Nanobody substitutions against a bacterial HicB-like antitoxin domain-containing protein

Target, the HicB-like antitoxin: MLQYHVGFYMPRGEDRMVVAEVLDFPGVVSQGFDLADARAMIASALEDMAESYLEGGRPLPPPSATATDPEADLVELIPLSVATGVMRPDPARPTSTKR

Starting nanobody, numbered sequentially along the chain: EVQLVESGGGLVQPGGSLRLSCAASGRISSFVAMAWYRQAPGKGRELVAGIYVNGYITYADSVKGRFTISRDNAKNTLYLQMNSLRPEDTAVYYCVAYYWPEGGTRRNLRAVREYWGQGTLVTVSS

Computed backbone of the complex, before any changes:
Amino acid sequence: MLQYHVGFYMPRGEDRMVVAEVLDFPGVVSQGFDLADARAMIASALEDMAESYLEGGRPLPPPSATATDPEADLVELIPLSVATGVMRPDPARPTSTKR
Amino acid sequence: EVQLVESGGGLVQPGGSLRLSCAASGRISSFVAMAWYRQAPGKGRELVAGIYVNGYITYADSVKGRFTISRDNAKNTLYLQMNSLRPEDTAVYYCVAYYWPEGGTRRNLRAVREYWGQGTLVTVSS
Repeated sequence: MLQYHVGFYMPRGEDRMVVAEVLDFPGVVSQGFDLADARAMIASALEDMAESYLEGGRPLPPPSATATDPEADLVELIPLSVATGVMRPDPARPTSTKR
Repeated sequence: EVQLVESGGGLVQPGGSLRLSCAASGRISSFVAMAWYRQAPGKGRELVAGIYVNGYITYADSVKGRFTISRDNAKNTLYLQMNSLRPEDTAVYYCVAYYWPEGGTRRNLRAVREYWGQGTLVTVSS
């Protein structure tokens, strides 16, 4: 089980959404109308990106023990379970953010 | 570059139903989320329901179990089915699309762009 660092950025001023970014997995970002939504969305985005990497034969970026961002309002660890060869998102959910 | 046009508002009795539609033009597949907001006279705008590009859905507590948000990708249309309407649901309802900037970097992701429709009036009254 890999663990990545997620930074959360609460809305300020006229911003309306919480932003989430996986600090040690470049390109994994998401948003939500509140923190709970942002947590769910970034978890889904991480799984989709990891699946895309594995389907493309790419190794996952190694998690960084020193990943941080002083501008983040909250940093949490999020687990990623990797099943060799067959990781599927929930089939009831529509299009993912895969690249 | 995205236009949103709401329809389906009107006058309805308490306990009645309405279905709001929001026709979108432009590239719907690039949106982060779409949502319905409402604004009662003299009040601020409040989130009613949202649907994310991956299909995750959220509702305001005041409408859970009564309202259903959905999206028809083939028609580029967002819907709000409103059942068991109450006088306090009276408001202008706005369709909103949230869109992140091209070439998204960590800094750019906090500047989510918003596109608002003109609004459609819903009046719930005897």

All structures and binding effects here came from computation, not from measurement.

1. The first mutant was Y56I/V112I. Tyr56 in the binder's CDR2 lay against the target's helical Asp37, Ala40 and Met41, while Val112 in CDR3 touched target Gln31. The modelled interaction was essentially unchanged, so the starting nanobody remained the parent sequence. Ile56 kept only the Met41 contact, whereas Ile112 added target Met17 and binder Arg110 gained polar links to target Tyr9 and Glu21. The losses and gains may have cancelled.

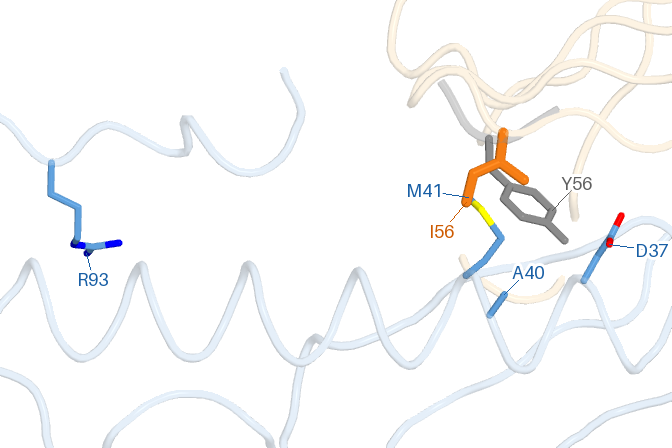
Y56I with the old side chain in gray, the new one in orange, and target residues including Asp37, Ala40 and Met41 in blue. Each close-up shows one of several predicted models, with close polar atoms joined by dashes; a bond that most other predictions lack is treated as absent in the text.

2. Y52W/E114D altered both CDR2 and CDR3. Binder Tyr52 rested on target Gly32, Phe33, Asp37 and Met41, hydrogen bonding to Asp37 and the Phe33 backbone, and binder Glu114 formed a salt bridge with target Arg16. This mutant underperformed in silico. It could not be placed reliably on the target. Tryptophan may have been too bulky, or aspartate too short to reach Arg16.

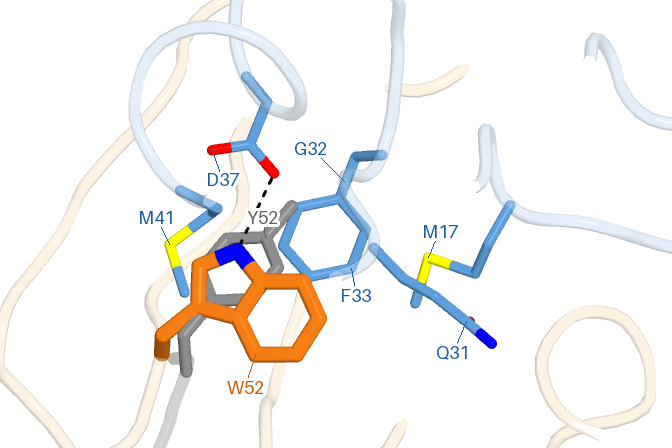
Y52W beside target Gly32, Phe33, Asp37 and Met41.

3. Y52R/Y98M replaced the same Tyr52 along with CDR3 Tyr98, which contacted target Met17 and Phe33. The modelled interaction got weaker, and no dependable binding geometry emerged. Arginine could in principle pair with target Asp37, but exchanging the rings around Phe33 for flexible chains probably cost too much packing.

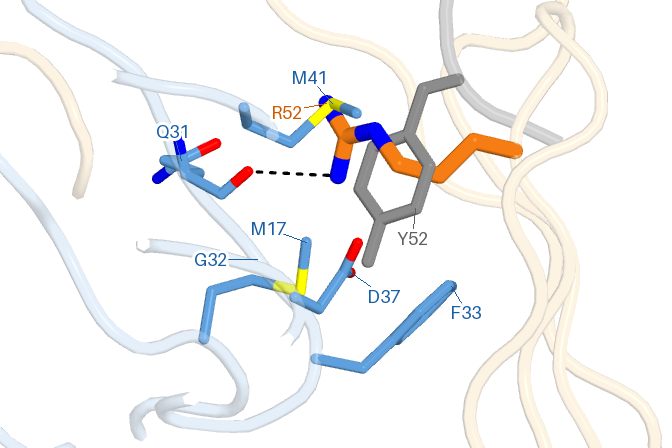
Y52R near target Gln31, Phe33, Asp37 and Met41.

4. N54D/Y98K introduced charges at Asn54 in CDR2, which touched target Met41 and hydrogen bonded to target Ser44, and at Tyr98, beside target Met17 and Phe33. The pair underperformed the parent sequence in silico, leaving the binding mode uncertain. Charged groups are costly to strip of water, so either could have been a poor match for its nonpolar neighbors.

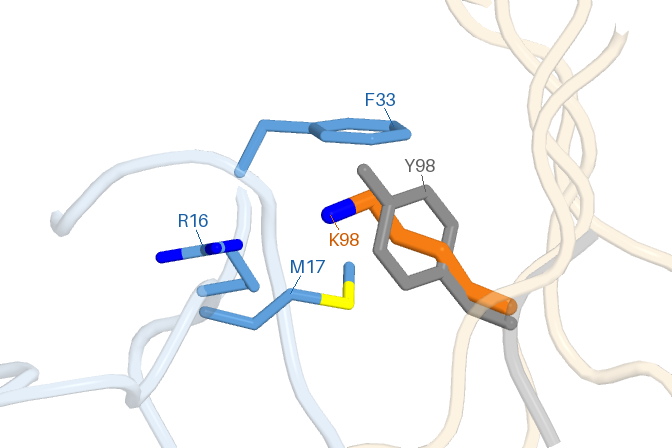
Y98K with target Arg16, Met17 and Phe33.

5. In Y52S/Y98V, smaller residues replaced the binder tyrosines that flanked target Phe33. The result was a weaker modelled interaction, with no well-defined complex. Serine and valine cover much less surface than aromatic rings, and probably left that part of the target poorly enclosed.

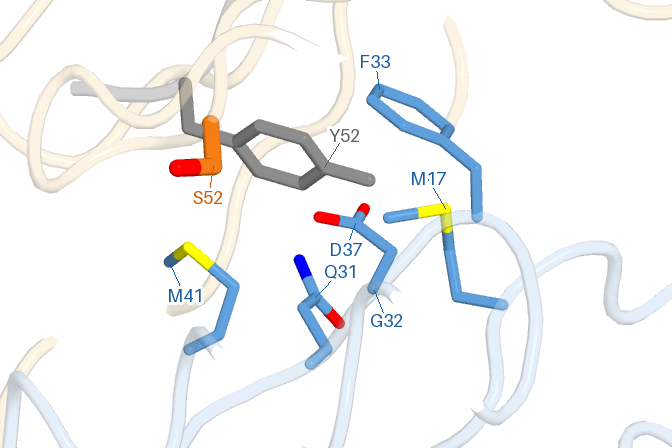
Y52S facing target Gly32, Phe33, Asp37 and Met41.

6. N54M/R106K changed binder Asn54, the hydrogen bond partner of target Ser44, and CDR3 Arg106, which formed salt bridges with target Glu21 and Asp69. In silico, this mutant underperformed. Its placement was too uncertain to read contacts from. Lysine preserved the charge while methionine gave up the polar amide, which made position 54 a plausible but unproven cause.

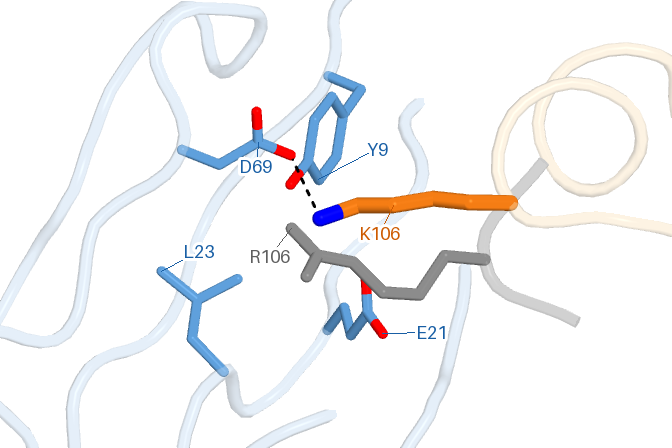
R106K among target Tyr9, Glu21, Leu23 and Asp69.

7. Y52M/N54L put nonpolar side chains at CDR2 positions that had touched target Met41 and hydrogen bonded to the target helix at Asp37 and Ser44. The modelled interaction weakened, and the nanobody found no convincing orientation. Methionine and leucine might suit Met41, but their side chains cannot replace those hydrogen bonds, suggesting that hydrophobicity alone was not enough here.

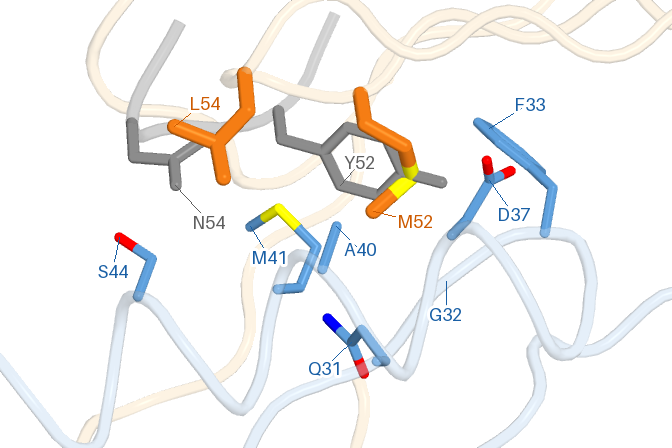
Y52M/N54L alongside target Phe33, Asp37, Met41 and Ser44.

8. Y52F/G55I removed the hydroxyl of binder Tyr52, which bonded to target Asp37 and the Phe33 backbone, and enlarged binder Gly55, which had no consistent target contact. The mutant underperformed in silico and gave no trustworthy structure of the complex. The missing hydroxyl may have mattered, but a branched residue in place of glycine could equally have strained CDR2.

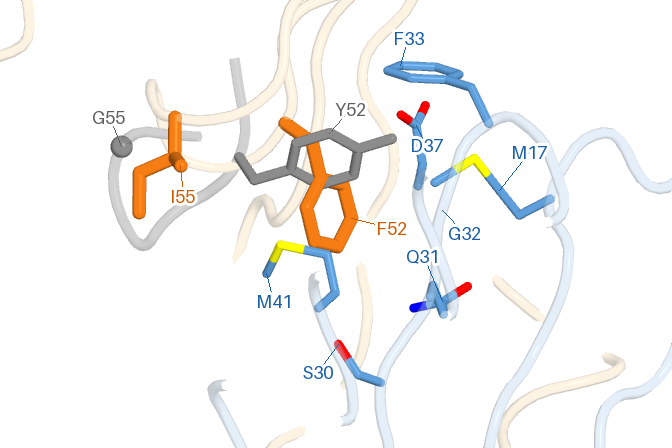
Y52F/G55I near target Gln31, Phe33, Asp37 and Met41.

9. R106G/R110K dealt with arginines in CDR3. Arg106 paired with target Glu21 and Asp69, while Arg110 lay against target Tyr9 and Val19 and paired with target Glu71. The modelled interaction held about level, and the parent sequence was retained. Gly106 only grazed the target, but Lys110 hydrogen bonded to Tyr9 and took over the Asp69 salt bridge. This acidic patch seemed to accept more than one arrangement of positive charge.

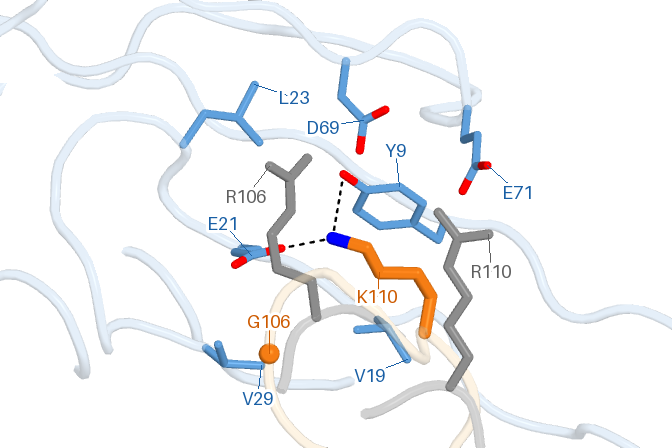
R106G/R110K with target Tyr9, Glu21, Asp69 and Glu71.

10. G50S/Y56W added bulk in CDR2, where Gly50 brushed target Phe33 and Tyr56 covered target Asp37, Ala40 and Met41. A weaker modelled interaction followed, without a reliable docked arrangement. Serine may have crowded Phe33, or tryptophan may have fitted poorly against the helix.

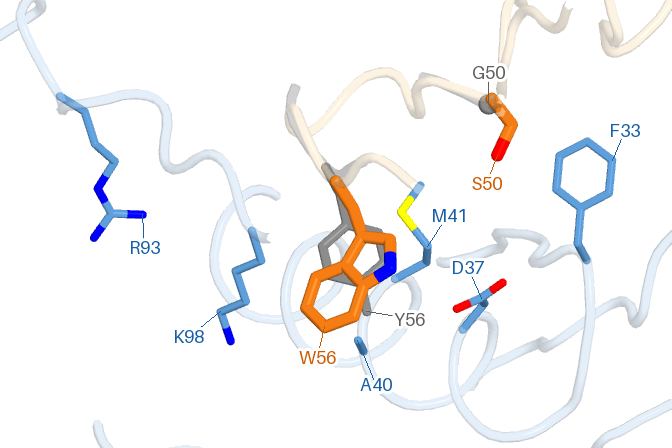
G50S/Y56W beside target Phe33, Asp37, Ala40 and Met41.

11. Y52H/V112I revisited binder Tyr52, set against target Gly32, Phe33, Asp37 and Met41, and binder Val112, next to target Gln31. This mutant outperformed in silico and became the parent sequence. His52 lost Gly32 and the Phe33 backbone bond, but kept the Asp37 hydrogen bond and added one to Gln31. Ile112 again reached target Met17, and binder Arg110 gained a salt bridge to target Glu21. A compact ring able to bridge polar partners probably suited the site. V112I had brought no net gain alongside Y56I, which hinted at His52, but neither substitution was tested alone.

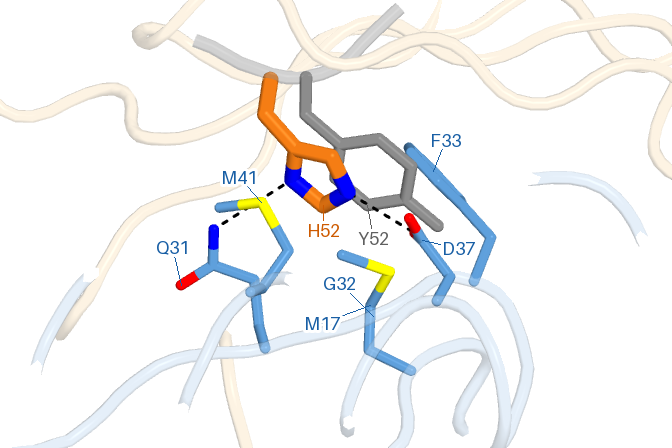
Y52H among target Gln31, Phe33, Asp37 and Met41.

12. S30G/T58K changed Ser30 in CDR1, which had no regular target contact, and Thr58 in CDR2, which now touched target Phe33 and hydrogen bonded to target Asp37. Relative to the new parent sequence, the modelled interaction got weaker. Lys58 stayed against Phe33 but traded the Asp37 bond for a salt bridge with target Asp34, and binder Tyr56 moved from target Ala40 to Ser44. The new ion pair may not have repaid those changes, or glycine may have loosened CDR1.

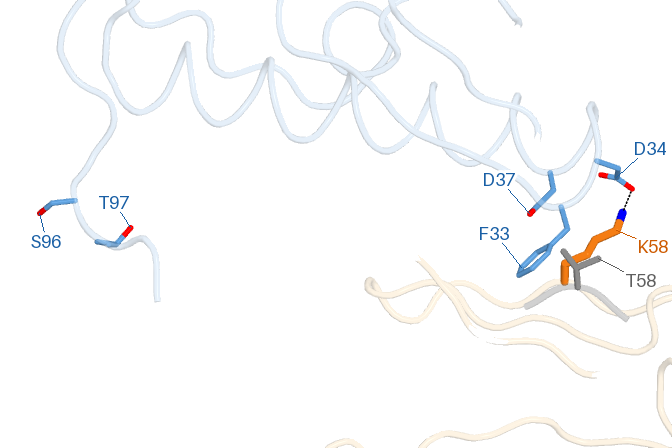
T58K near target Phe33, Asp34 and Asp37.

13. T58D/E114K made binder Thr58, the partner of target Asp37, acidic and reversed the charge of binder Glu114, by now only lightly in contact with target Glu14 and Arg16. It underperformed by a wide margin in silico, and no credible complex was predicted. Repulsion was a likely reason at either site, since Asp58 would face target Asp34 and Asp37 and Lys114 would approach Arg16.

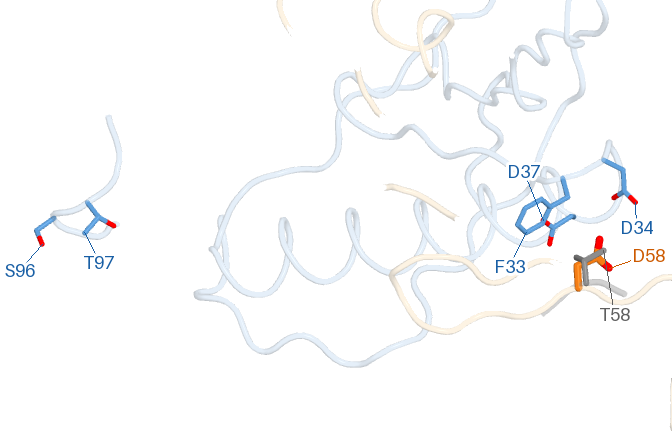
T58D with target Phe33, Asp34 and Asp37.

14. V32Y/I57K replaced Val32 in CDR1, which touched target Gln31, and Ile57 in CDR2, which made no lasting target contact. The modelled interaction became weaker. Tyr32 hydrogen bonded to target Ser30 and the Gln31 backbone, but the nanobody shifted, separating its His52 from Gln31 and breaking the bond between its Thr58 and target Asp37. The larger side chain seemed to win its contacts at the expense of existing ones, although Lys57 could also have contributed.

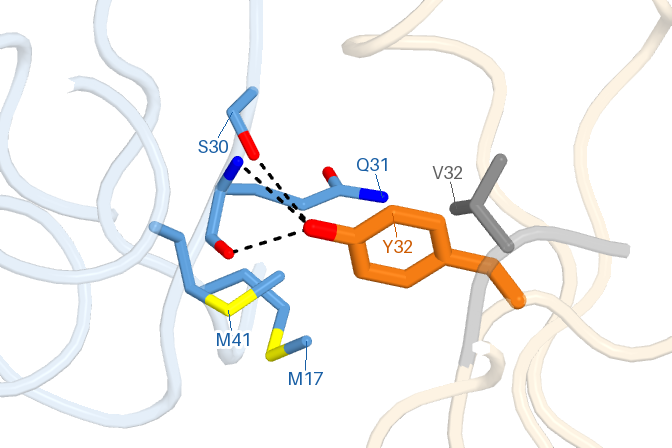
V32Y beside target Met17, Ser30, Gln31 and Met41.

15. T58N/Y59L altered neighbors in CDR2: Thr58, against target Phe33 and Asp37, and Tyr59, which did not steadily engage the target. The mutant performed on a par with the parent sequence in silico and was not carried forward. Asn58 kept the Phe33 contact and hydrogen bonded to target Asp34 instead of Asp37, apparently an even exchange between small, neutral polar residues.

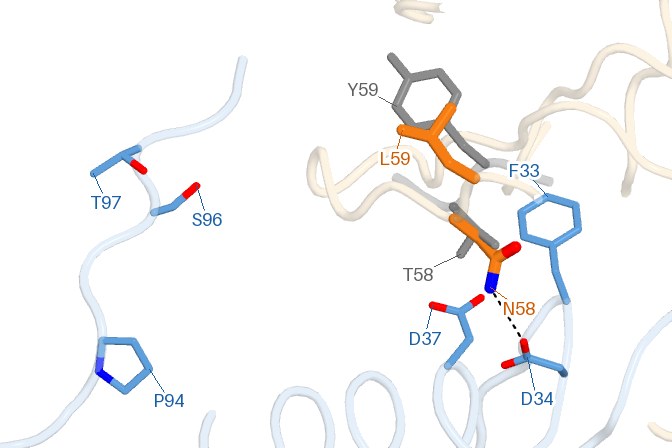
T58N/Y59L near target Phe33, Asp34 and Asp37.

16. M34G/Y98L substituted Met34 in CDR1, at the fringe of target Phe33, and binder Tyr98, which lay against target Arg16, Met17 and Phe33. The modelled interaction got much weaker, with no settled binding mode. Leucine lacks the flat face of an aromatic ring. Met34 also typically points into a nanobody's core, so glycine there may have undermined the fold.

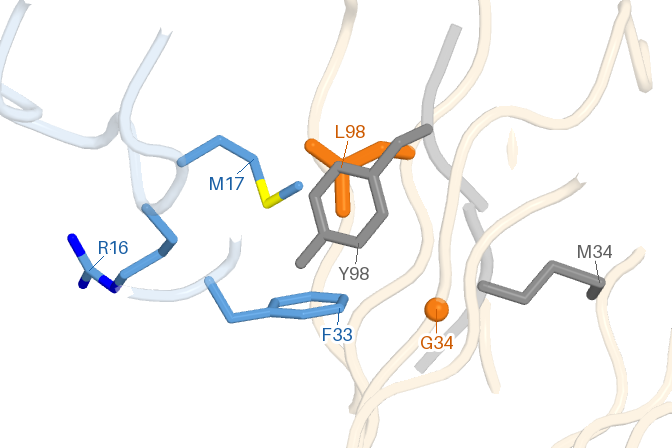
M34G/Y98L with target Arg16, Met17 and Phe33.

17. H52Y/R110N restored tyrosine where binder His52 bridged target Gln31 and Asp37, and removed binder Arg110, which touched target Tyr9 and paired with target Glu21, Asp69 and Glu71. The combination underperformed in silico. The nanobody moved, Tyr52 resumed its original contacts without Gln31, and Asn110 merely skimmed target Asp15. Losing the Gln31 bond, the salt bridges or both could have accounted for the decline.

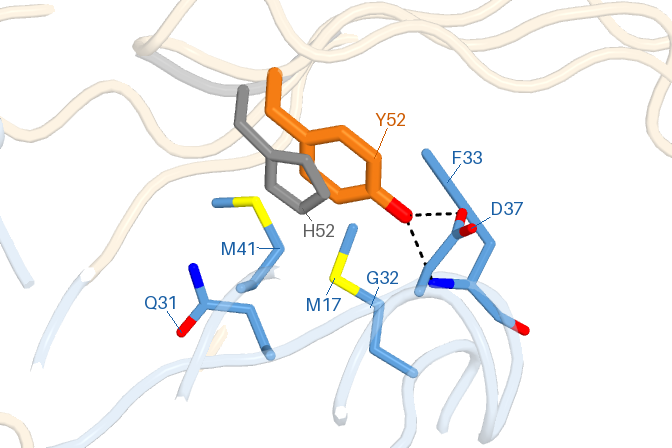
H52Y among target Gln31, Gly32, Phe33, Asp37 and Met41.

18. T58N/Y98F combined a change at binder Thr58, which contacted target Phe33 and Asp37, with removal of the hydroxyl from binder Tyr98, beside target Arg16, Met17 and Phe33. This mutant far outperformed the parent sequence in silico and replaced it. Asn58 rested against Phe33 and Asp37 without threonine's hydrogen bond, Phe98 kept Met17 and Phe33, and binder Glu114 settled against Arg16. Phenylalanine plausibly preserved the ring packing without bringing a hydroxyl into a nonpolar patch. The level result for T58N/Y59L pointed toward Y98F without isolating it, and the contacts alone did not explain so large a gain.

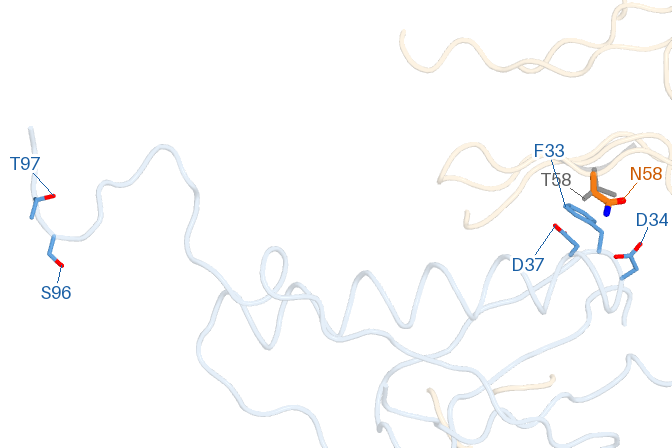
T58N beside target Phe33, Asp34 and Asp37.

The best design overall carried Y52H/T58N/Y98F/V112I. It far outperformed the starting nanobody in silico, and its interface was predicted with moderate confidence.

Final sequence: EVQLVESGGGLVQPGGSLRLSCAASGRISSFVAMAWYRQAPGKGRELVAGIHVNGYINYADSVKGRFTISRDNAKNTLYLQMNSLRPEDTAVYYCVAFYWPEGGTRRNLRAIREYWGQGTLVTVSS

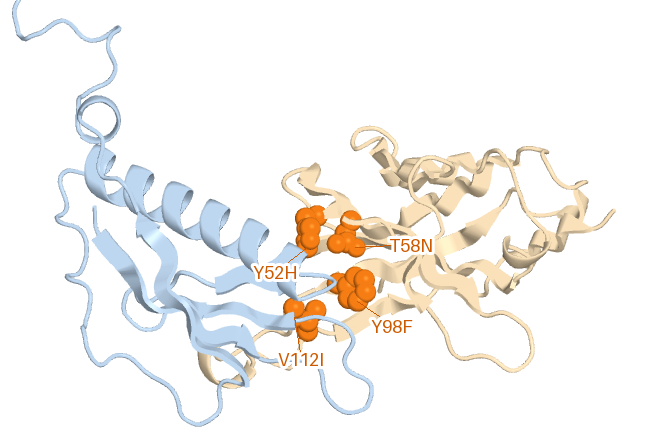
The whole final complex, with the target in pale blue, the binder in pale orange and the Y52H/T58N/Y98F/V112I side chains as orange spheres.

The predictions favored a binder that enclosed target Phe33, here with Ala33, Ala35, Leu47, His52, Asn58 and Phe98. At binder position 98 they favored an aromatic ring, phenylalanine in the best design, with the hydrophobic Ile112 sharing target Met17. At position 52 they favored a compact polar ring that could hydrogen bond to target Gln31 and Asp37, and at position 58 a small, neutral polar residue such as threonine or asparagine. Binder Asn54 and Tyr56 covered the target helix around Met41, and every mutant that replaced Asn54 had a weaker modelled interaction.

Around that center, the predictions favored complementary charges: binder Glu114 opposite target Arg16, and arginine or lysine at binder position 110 facing the target's Glu21, Asp69 and Glu71 patch. Binder Arg106 appeared more dispensable. They disfavored mutants with nonaromatic residues at binder positions 52 or 98, either charge at 58, added bulk at 32, 50, 52 or 55, or glycine at 34. Because every substitution came paired with another, these preferences remained inferences about the individual positions.